Designing a Minibinder for a Moraxella SMI1 / KNR4 Family Protein

The target is an SMI1 / KNR4 family protein from Moraxella.

Target sequence: MTTYELFDPLKKIGIKWCLNKNLGSDFGSVSFYFDGVWYPKEPLDNYNLHTIFSNLKNSITEPYYSGGTTGQEFGEKEFDIELLNNLELPNLISIETTELTGIVSDDCSYGCLVVYIGFSGKTERIFYSFDLGATYKELRLARGTFENLIHQVPALK

Starting binder sequence: GREERVERAERLLRIFMRRFIRRMRRRGIDSEELLERAYRLILERAIAYALGERLFRFSFSEIQ

In silico complex, binder last:
């Protein structure tokens, strides 16, 4: 049983996964790392990793990641839950960290990770929640850090 | 409690609607019919969760 693990160079964000050969080559467990914390701590072992990795890669193809077509960045705006409650996400990128089937546990032991990314010049602002968006924390990293991490994630077949 | 579950249900609706809208945008699909169907389906699942179902479970493949 082999666990794979990737981090950005500063070890602020990361991803780890393990394939469960009993369920097929594309199924297993996955957790995401944000500033010292893995989520989920005890992931389910039956995630469709092909779907999750595909969703991650698709998330970073948004025009805002390219930077060349967006006229406005999120910038230094305050991250405000009220803005999110209005279904308006100007210049924020939503990162899909789940398979197509959204499964959320009642106690948030899994399925409650929410991630948004906005840019402010050379800074990448990563807003993450482990409680389904009730509270958020922020990481400020060099622009492109998340994209470079996800480019290293393999394509599973 | 019940109030916390309702708040979670509201966030679930917003999160999944945003994900659906981004998926449509990525695929070049501009369909008010699909958007309305997605809203009704996701809302139905969010209400079930608010009323006490142990898991919120939804797949975008259901919107076809």
């Amino acid at each position: 049983m082999t666990t794979y693990e990737l981090f950005d160079p500063l070890k602020k964000i990361g991803i780890k996964w393990c394939l469960n050969k009993n369920l097929g080559s594309d199924f297993g467990s996955v957790s995401f790392y944000f500033d010292g914390v893995w989520y989920p701590k005890e992931p389910l072992d039956n995630y469709n990793l092909h779907t999750i990795f595909s969703n991650l890669k698709n998330s970073i193809t948004e025009p805002y990641y390219s930077g060349g077509t967006t006229g406005q960045e999120f910038g230094e705006k305050e991250f405000d839950i009220e803005l999110l409650n209005n279904l308006e996400l100007p210049n924020l990128i939503s990162i899909e960290t789940t398979e197509l089937t959204g499964i959320v546990s009642d106690d948030c032991s899994y399925g409650c990770l929410v991630v948004y990314i906005g840019f402010s010049g050379k800074t990448e602002r990563i807003f993450y929640s482990f409680d389904l968006g009730a509270t958020y924390k922020e990481l400020r990293l060099a622009r492109g850090t998340f994209e470079n991490l996800i480019h290293q994630v393999p394509a599973l077949k | 409690g019940r109030e916390e579950r309702v708040e979670r249900a509201e966030r679930l609706l917003r999160i999944f609607m945003r994900r659906f809208i981004r998926r449509m945008r990525r695929r070049g699909i501009d369909s008010e019919e699909l958007l309305e169907r997605a809203y009704r389906l996701i809302l139905e699942r969010a209400i079930a969760y608010a009323l006490g179902e142990r898991l919120f479970r939804f797949s975008f493949s259901e919107i076809q």

All structures here are computed models of binder and target, and every binding outcome is a prediction drawn from them, not a measurement.

The starting design is the current lead, and its loop residue Ser59 rests against the target's Thr101. Does mutating serine 59 to tryptophan favour or disfavour binding?

Result: It strongly disfavours predicted binding. The mutant cannot be placed reliably on the target. The large indole ring may not fit where the small serine sits.

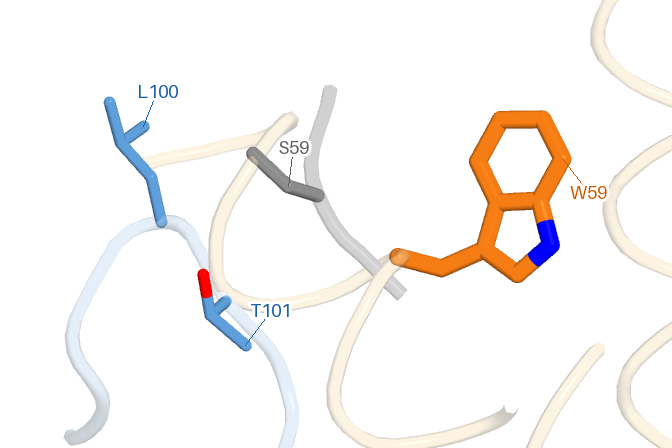
Serine 59 to tryptophan, overlaid on the lead's pose near target Leu100 and Thr101, with the old side chain gray, the new one orange and target residues blue. Throughout, dashed lines are the polar contacts of just the one model drawn; only those that persist from model to model count as bonds in the text.

The binder's loop residue Arg54 grazes target Val104, Ser105 and Asp106. Claim: a mutant with arginine 54 to leucine and serine 59 to leucine binds about as well as the current lead. True or false?

Result: False; it is predicted to bind far worse, with no dependable pose. The mutations cannot be separated, though both failures fit a preference for a small or polar residue at 59.

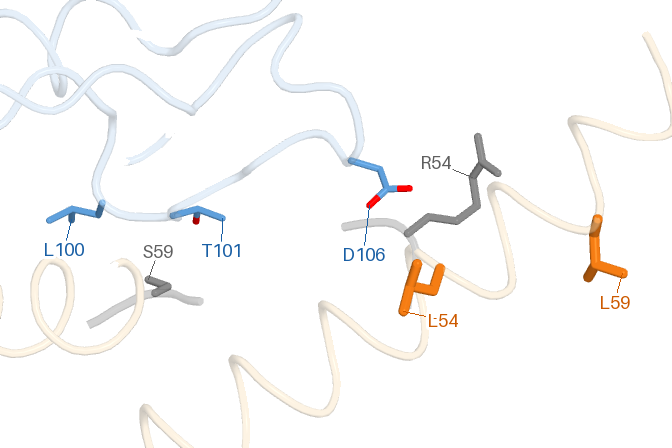
Arginine 54 to leucine and serine 59 to leucine, overlaid on the lead's pose near target Leu100, Thr101 and Asp106.

In the binder's first helix, Arg11 hydrogen-bonds to the backbone of target Leu132 and lies against Gly133 and Ala134. Would you keep or drop arginine 11 to isoleucine?

Result: Drop it; predicted binding suffers. The mutant's placement is uncertain, but isoleucine's side chain cannot donate a hydrogen bond, a likely cost beside this target loop.

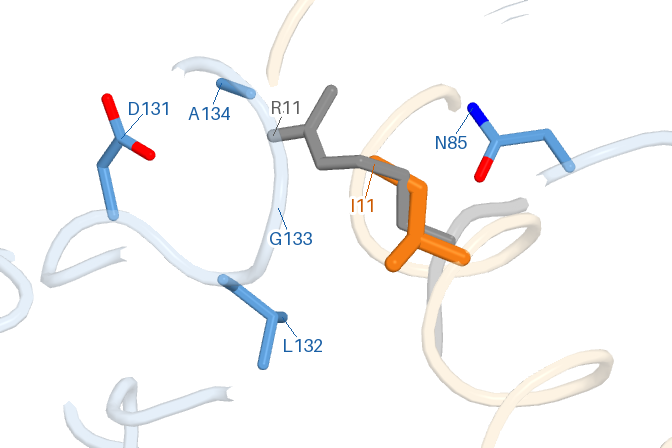
Arginine 11 to isoleucine near target Leu132, Gly133 and Ala134.

Met24, in the same helix, makes no consistent contact with the target. Is the interaction likely to be reinforced by methionine 24 to arginine?

Result: No, it is predicted to stay much as it is. Arginine finds no steady partner either, which probably explains the indifference. The lead keeps methionine.

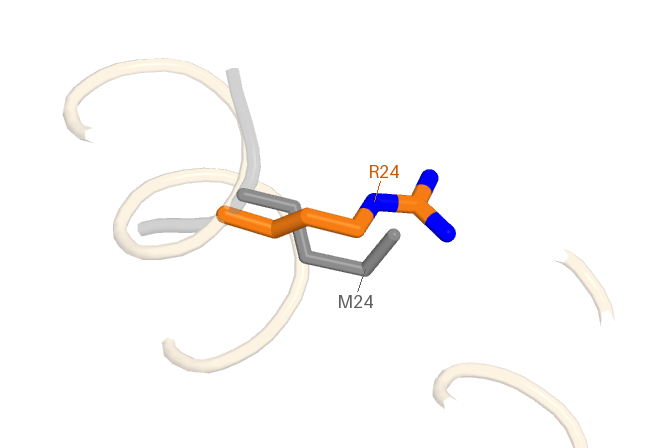
Methionine 24 to arginine, with no target residue close enough to draw.

Further along that helix, the binder's Arg23 and Arg26 form salt bridges with target Glu96 and Glu62, respectively. Is arginine 23 to glutamine, together with arginine 26 to methionine, favourable or unfavourable?

Result: Unfavourable for predicted binding, and no clear pose emerges. Removing two positive charges opposite glutamates is the likely cause, though each mutation's share is unknown.

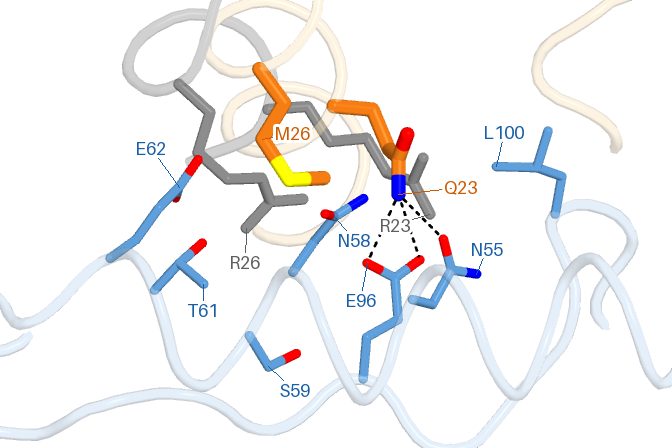
Arginine 23 to glutamine and arginine 26 to methionine near target Glu62 and Glu96.

The binder's Arg11 still holds the backbone of target Leu132. Plainly, does arginine 11 to glutamate help or harm binding?

Result: It harms predicted binding and leaves the pose unresolved. Like isoleucine, charged glutamate has no side-chain donor, so the shared problem may be the missing hydrogen bond.

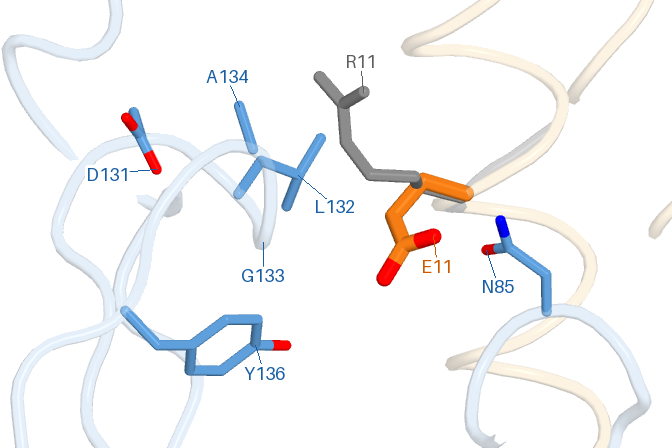
Arginine 11 to glutamate, overlaid on the lead's pose near target Asp131, Leu132 and Gly133.

The binder's Arg23 pairs with target Glu96, while Phe56, in the binder's strand, leans on target Val104 and shares a backbone hydrogen bond with it. Does arginine 23 to tyrosine with phenylalanine 56 to leucine favour or disfavour binding?

Result: It disfavours predicted binding, with no trustworthy placement. Loss of the salt bridge, a smaller surface against Val104, or both could be responsible.

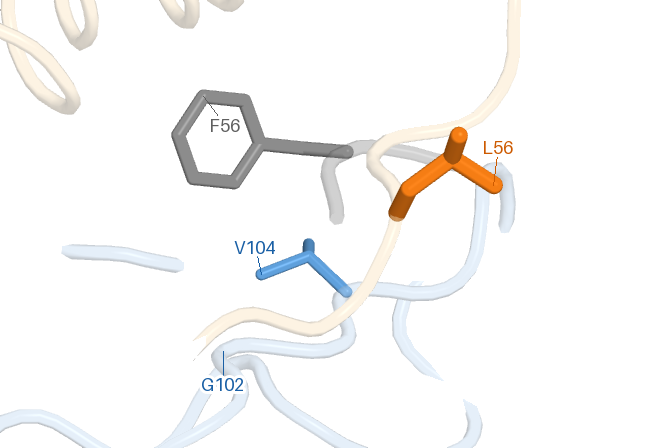
Phenylalanine 56 to leucine, overlaid on the lead's pose near target Gly102 and Val104.

The binder's loop residue Leu55 sits against target Ile103 and Ser105. Claim: the leucine 55 to glutamate mutant and the current lead bind about equally. True or false?

Result: True, about equally in the prediction, so the lead stays. Glutamate only brushes target Ile103, Val104 and Tyr110, and the binder's Arg22 loses its hydrogen bond to the target's Leu92 backbone. Leucine's packing apparently contributes little.

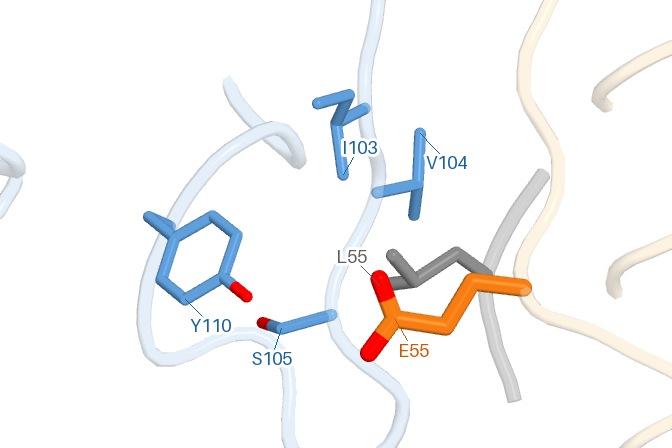
Leucine 55 to glutamate near target Ile103, Val104, Ser105 and Tyr110.

In the binder's first helix, Arg18 hydrogen-bonds to the backbone of target Leu84 and lies among Leu84, Leu87 and Leu89. The binder's Leu55 contacts target Ile103 and Ser105. Would you keep or drop arginine 18 to tyrosine with leucine 55 to proline?

Result: Keep it; predicted binding improves greatly, and this mutant becomes the current lead. Tyr18 nestles against target Leu84, Leu89, Pro90, Ser94 and Tyr116 and hydrogen-bonds to the backbones of Pro90 and Leu92. Pro55 hardly reaches target Ile103. The binder's Ile21 gains contact with target Leu89, although its Phe56 loses the backbone bond to Val104. A ring with a polar tip plausibly suits this largely hydrophobic pocket, but the pair does not reveal each mutation's share.

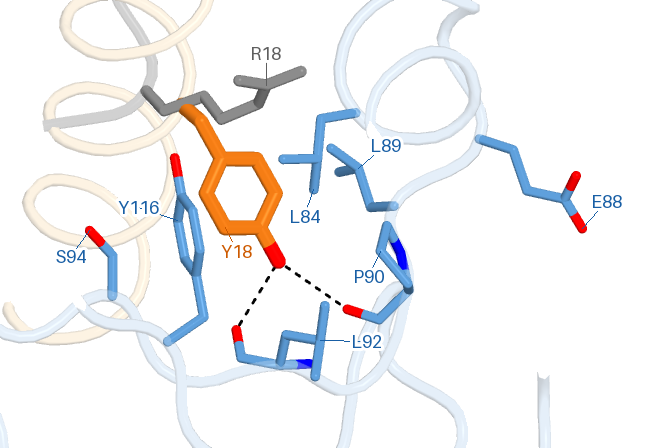
Arginine 18 to tyrosine among target Leu84, Leu89, Pro90, Leu92 and Tyr116.

The lead's Arg11 bonds to target Leu132, and its Tyr18 occupies the pocket by target Pro90. Is the interaction likely to be reinforced by arginine 11 to alanine with tyrosine 18 to histidine?

Result: No, it is predicted to be badly undermined. Ala11 touches Leu132 without a hydrogen bond. His18 bonds to target Tyr116 and the Leu84 backbone, but not to Pro90 or Leu92. Either loss could matter.

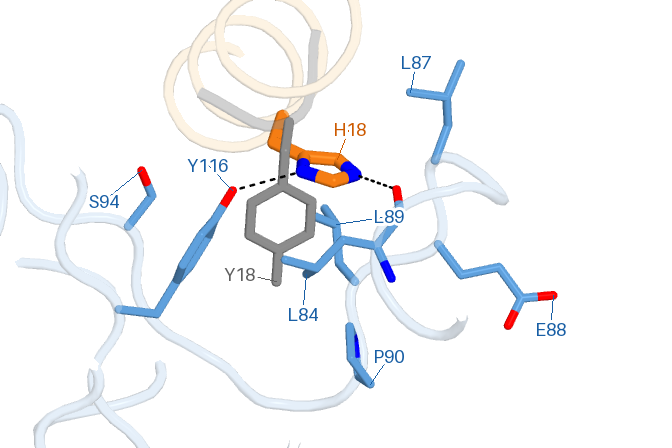
Tyrosine 18 to histidine near target Leu84, Leu87, Leu89 and Tyr116.

The lead's Tyr18 offers the pocket both ring packing and backbone hydrogen bonds. Is tyrosine 18 to leucine favourable or unfavourable?

Result: Strongly unfavourable, by prediction. Leucine contacts only target Leu87 and Leu89, and the binder's Ile21 and Arg22 lose nearby contacts too. Hydrophobicity alone seems insufficient.

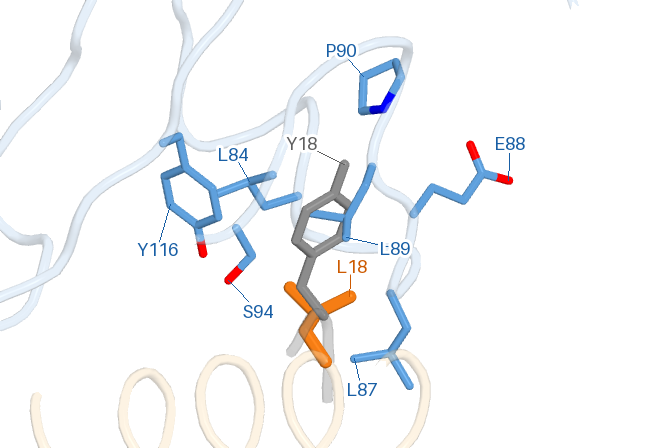
Tyrosine 18 to leucine near target Leu84, Leu87 and Leu89.

In the lead's first helix, Arg19 lies against target Glu96 and Ile21 against target Leu89. Does arginine 19 to glutamate with isoleucine 21 to arginine help or harm?

Result: It harms predicted binding severely. Glu19 hydrogen-bonds to target Ser94 but brings a negative charge close to Glu96. Arg21 makes no lasting contact, and the binder's Tyr18 loses hold of target Leu89 and Pro90. Repulsion and lost packing may both contribute.

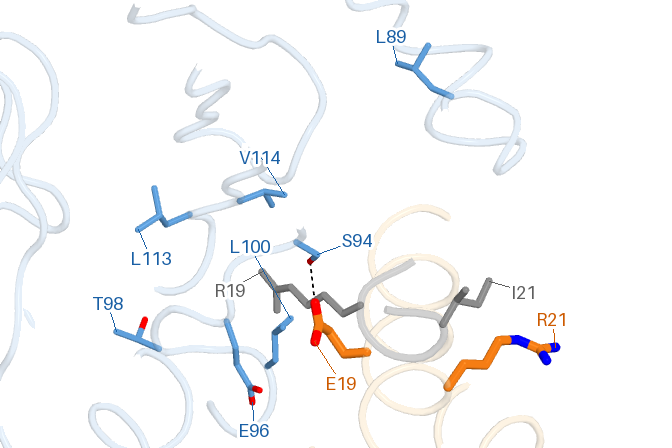
Arginine 19 to glutamate and isoleucine 21 to arginine near target Leu89, Ser94 and Glu96.

The lead's Tyr18 hydrogen-bonds to the target backbone at Pro90 and Leu92. Does tyrosine 18 to phenylalanine favour or disfavour binding?

Result: It disfavours predicted binding, though less than leucine does. The ring still contacts target Leu89, Pro90, Leu92, Ser94 and Tyr116, but both hydrogen bonds vanish. Only the hydroxyl has been removed, which suggests that it matters in its own right.

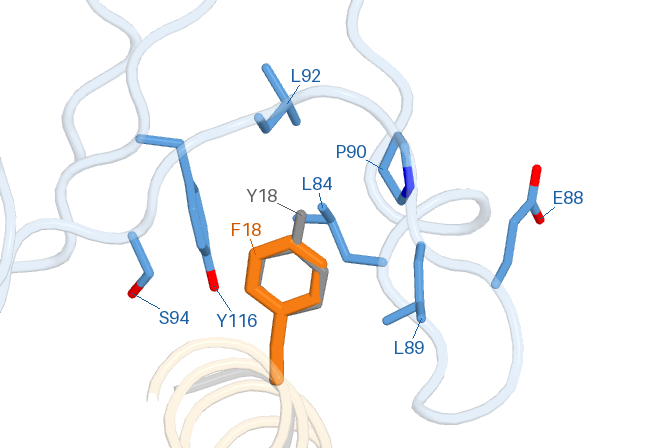
Tyrosine 18 to phenylalanine among target Leu89, Pro90, Leu92 and Tyr116.

The lead's Tyr18 spans the target pocket from Leu84 to Tyr116. Claim: the tyrosine 18 to methionine mutant binds about as well as the current lead. True or false?

Result: False; it is predicted to bind far worse. Methionine touches only target Ser94 and Tyr116. A flexible chain apparently replaces neither the broad ring nor its hydroxyl.

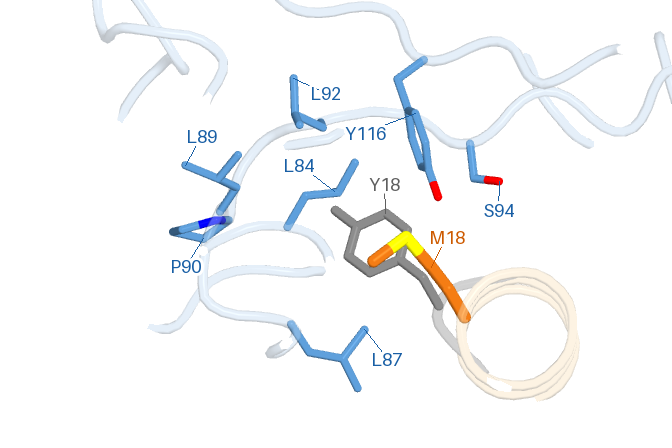
Tyrosine 18 to methionine near target Ser94 and Tyr116.

In the current lead, Phe16 of the first helix makes only glancing contact with target Leu100. Would you keep or drop phenylalanine 16 to methionine?

Result: Keep it; predicted binding improves, making this the current lead. Met16 settles against target Gly102. The binder's Arg19 gains packing and a backbone hydrogen bond at target Thr101, and Tyr49 in its second helix meets target Val104. Its Arg5 and Arg8 lose their bonds to target Asp106. The slimmer, flexible side chain may let the binder sit closer to this target strand.

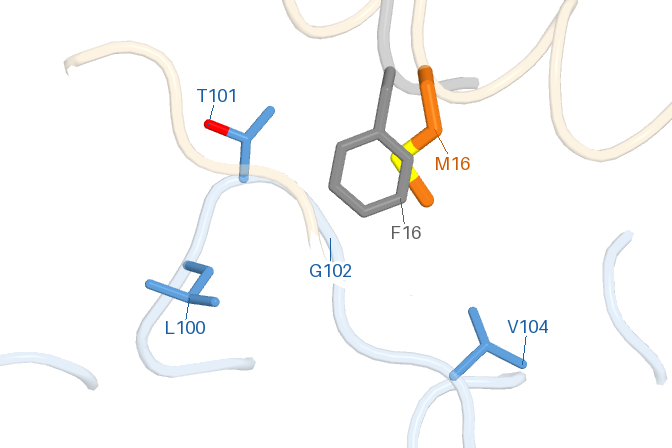
Phenylalanine 16 to methionine near target Leu100, Thr101, Gly102 and Val104.

The lead's Arg19 now contacts target Glu96 and Thr101 and hydrogen-bonds to the Thr101 backbone. Is the interaction likely to be reinforced by arginine 19 to leucine?

Result: No, it is predicted to be undermined. Leucine touches target Ser94, Glu96 and Leu100 without the hydrogen bond, and the binder's Met16 leaves target Gly102. The binder's Arg5 and Arg8 regain their bonds to target Asp106, apparently without compensating. This leucine and the earlier glutamate both suggest that the site prefers a positive hydrogen-bond donor.

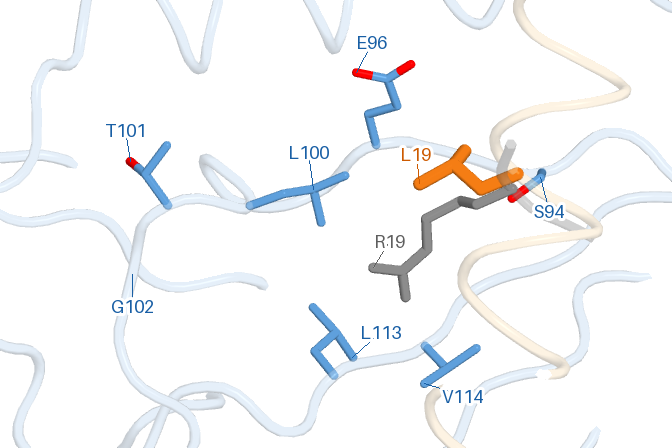
Arginine 19 to leucine near target Ser94, Glu96, Leu100 and Thr101.

In the binder's strand, Arg57 rests on target Leu100, while Phe58 lies against target Thr101 and pairs backbone to backbone with Thr101 and Gly102. Is arginine 57 to glutamate with phenylalanine 58 to histidine favourable or unfavourable?

Result: Unfavourable for predicted binding. Glu57 only skims target Gly102 and Ile103. His58 keeps the Gly102 bond and reaches target Thr98, Val104 and the Gly111 backbone, but gives up Thr101. The binder's Met16 and Arg19 also lose their contacts with Gly102 and Thr101, respectively. A disturbed fit along the strand is the likely cost, though neither mutation can be singled out.

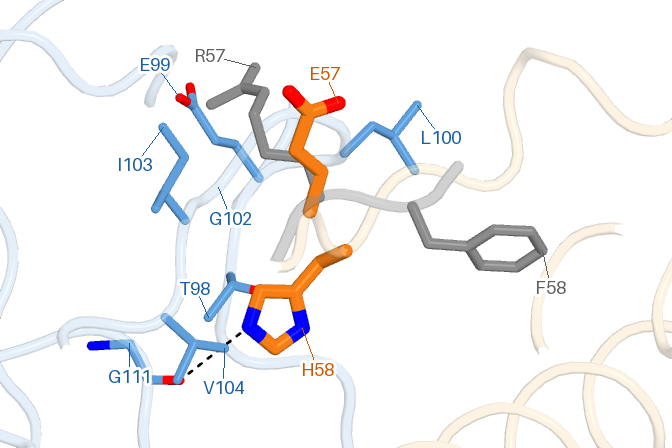
Arginine 57 to glutamate and phenylalanine 58 to histidine near target Thr98, Leu100, Gly102 and Val104.

The best design overall carries phenylalanine 16 to methionine, arginine 18 to tyrosine and leucine 55 to proline. It is predicted to bind far better than the start, and its interface is modelled with confidence.

Final binder sequence: GREERVERAERLLRIMMYRFIRRMRRRGIDSEELLERAYRLILERAIAYALGERPFRFSFSEIQ

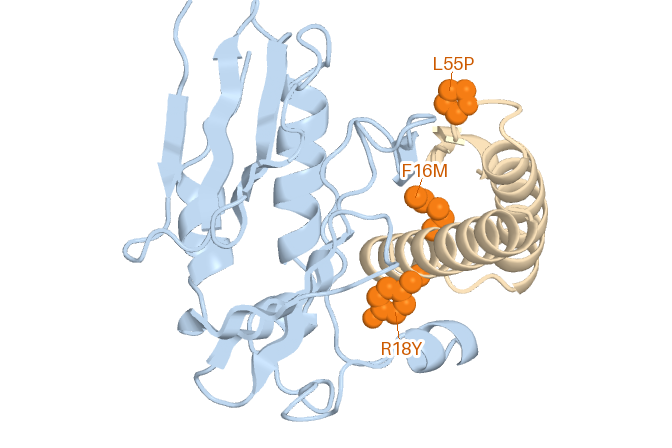
The final complex, with the target pale blue, the binder pale orange and the side chains that differ from the start as orange spheres.

The predictions favour a binder whose first helix places tyrosine at position 18, in the pocket formed by target Leu84, Leu89, Pro90, Leu92 and Tyr116. Both ring and hydroxyl appear to count: phenylalanine falls short, and leucine and methionine fall much further. Methionine is preferred to phenylalanine at binder position 16, against target Gly102. Arginine is favoured at 11, for the target's Leu132 backbone, and at 19, beside target Glu96 and Thr101.

On the weaker evidence of paired mutations, the predictions also favour keeping the binder's Arg23 and Arg26 opposite the target's glutamates, its Ile21 against target Leu89, and its Phe56, Arg57 and Phe58 along target Leu100 to Val104. Binder positions 24 and 55 look tolerant of the changes tried. The things to avoid are a bulky residue at binder position 59, negative charge beside target Glu96, and hydrophobic replacements that give up a hydrogen bond to the target's backbone.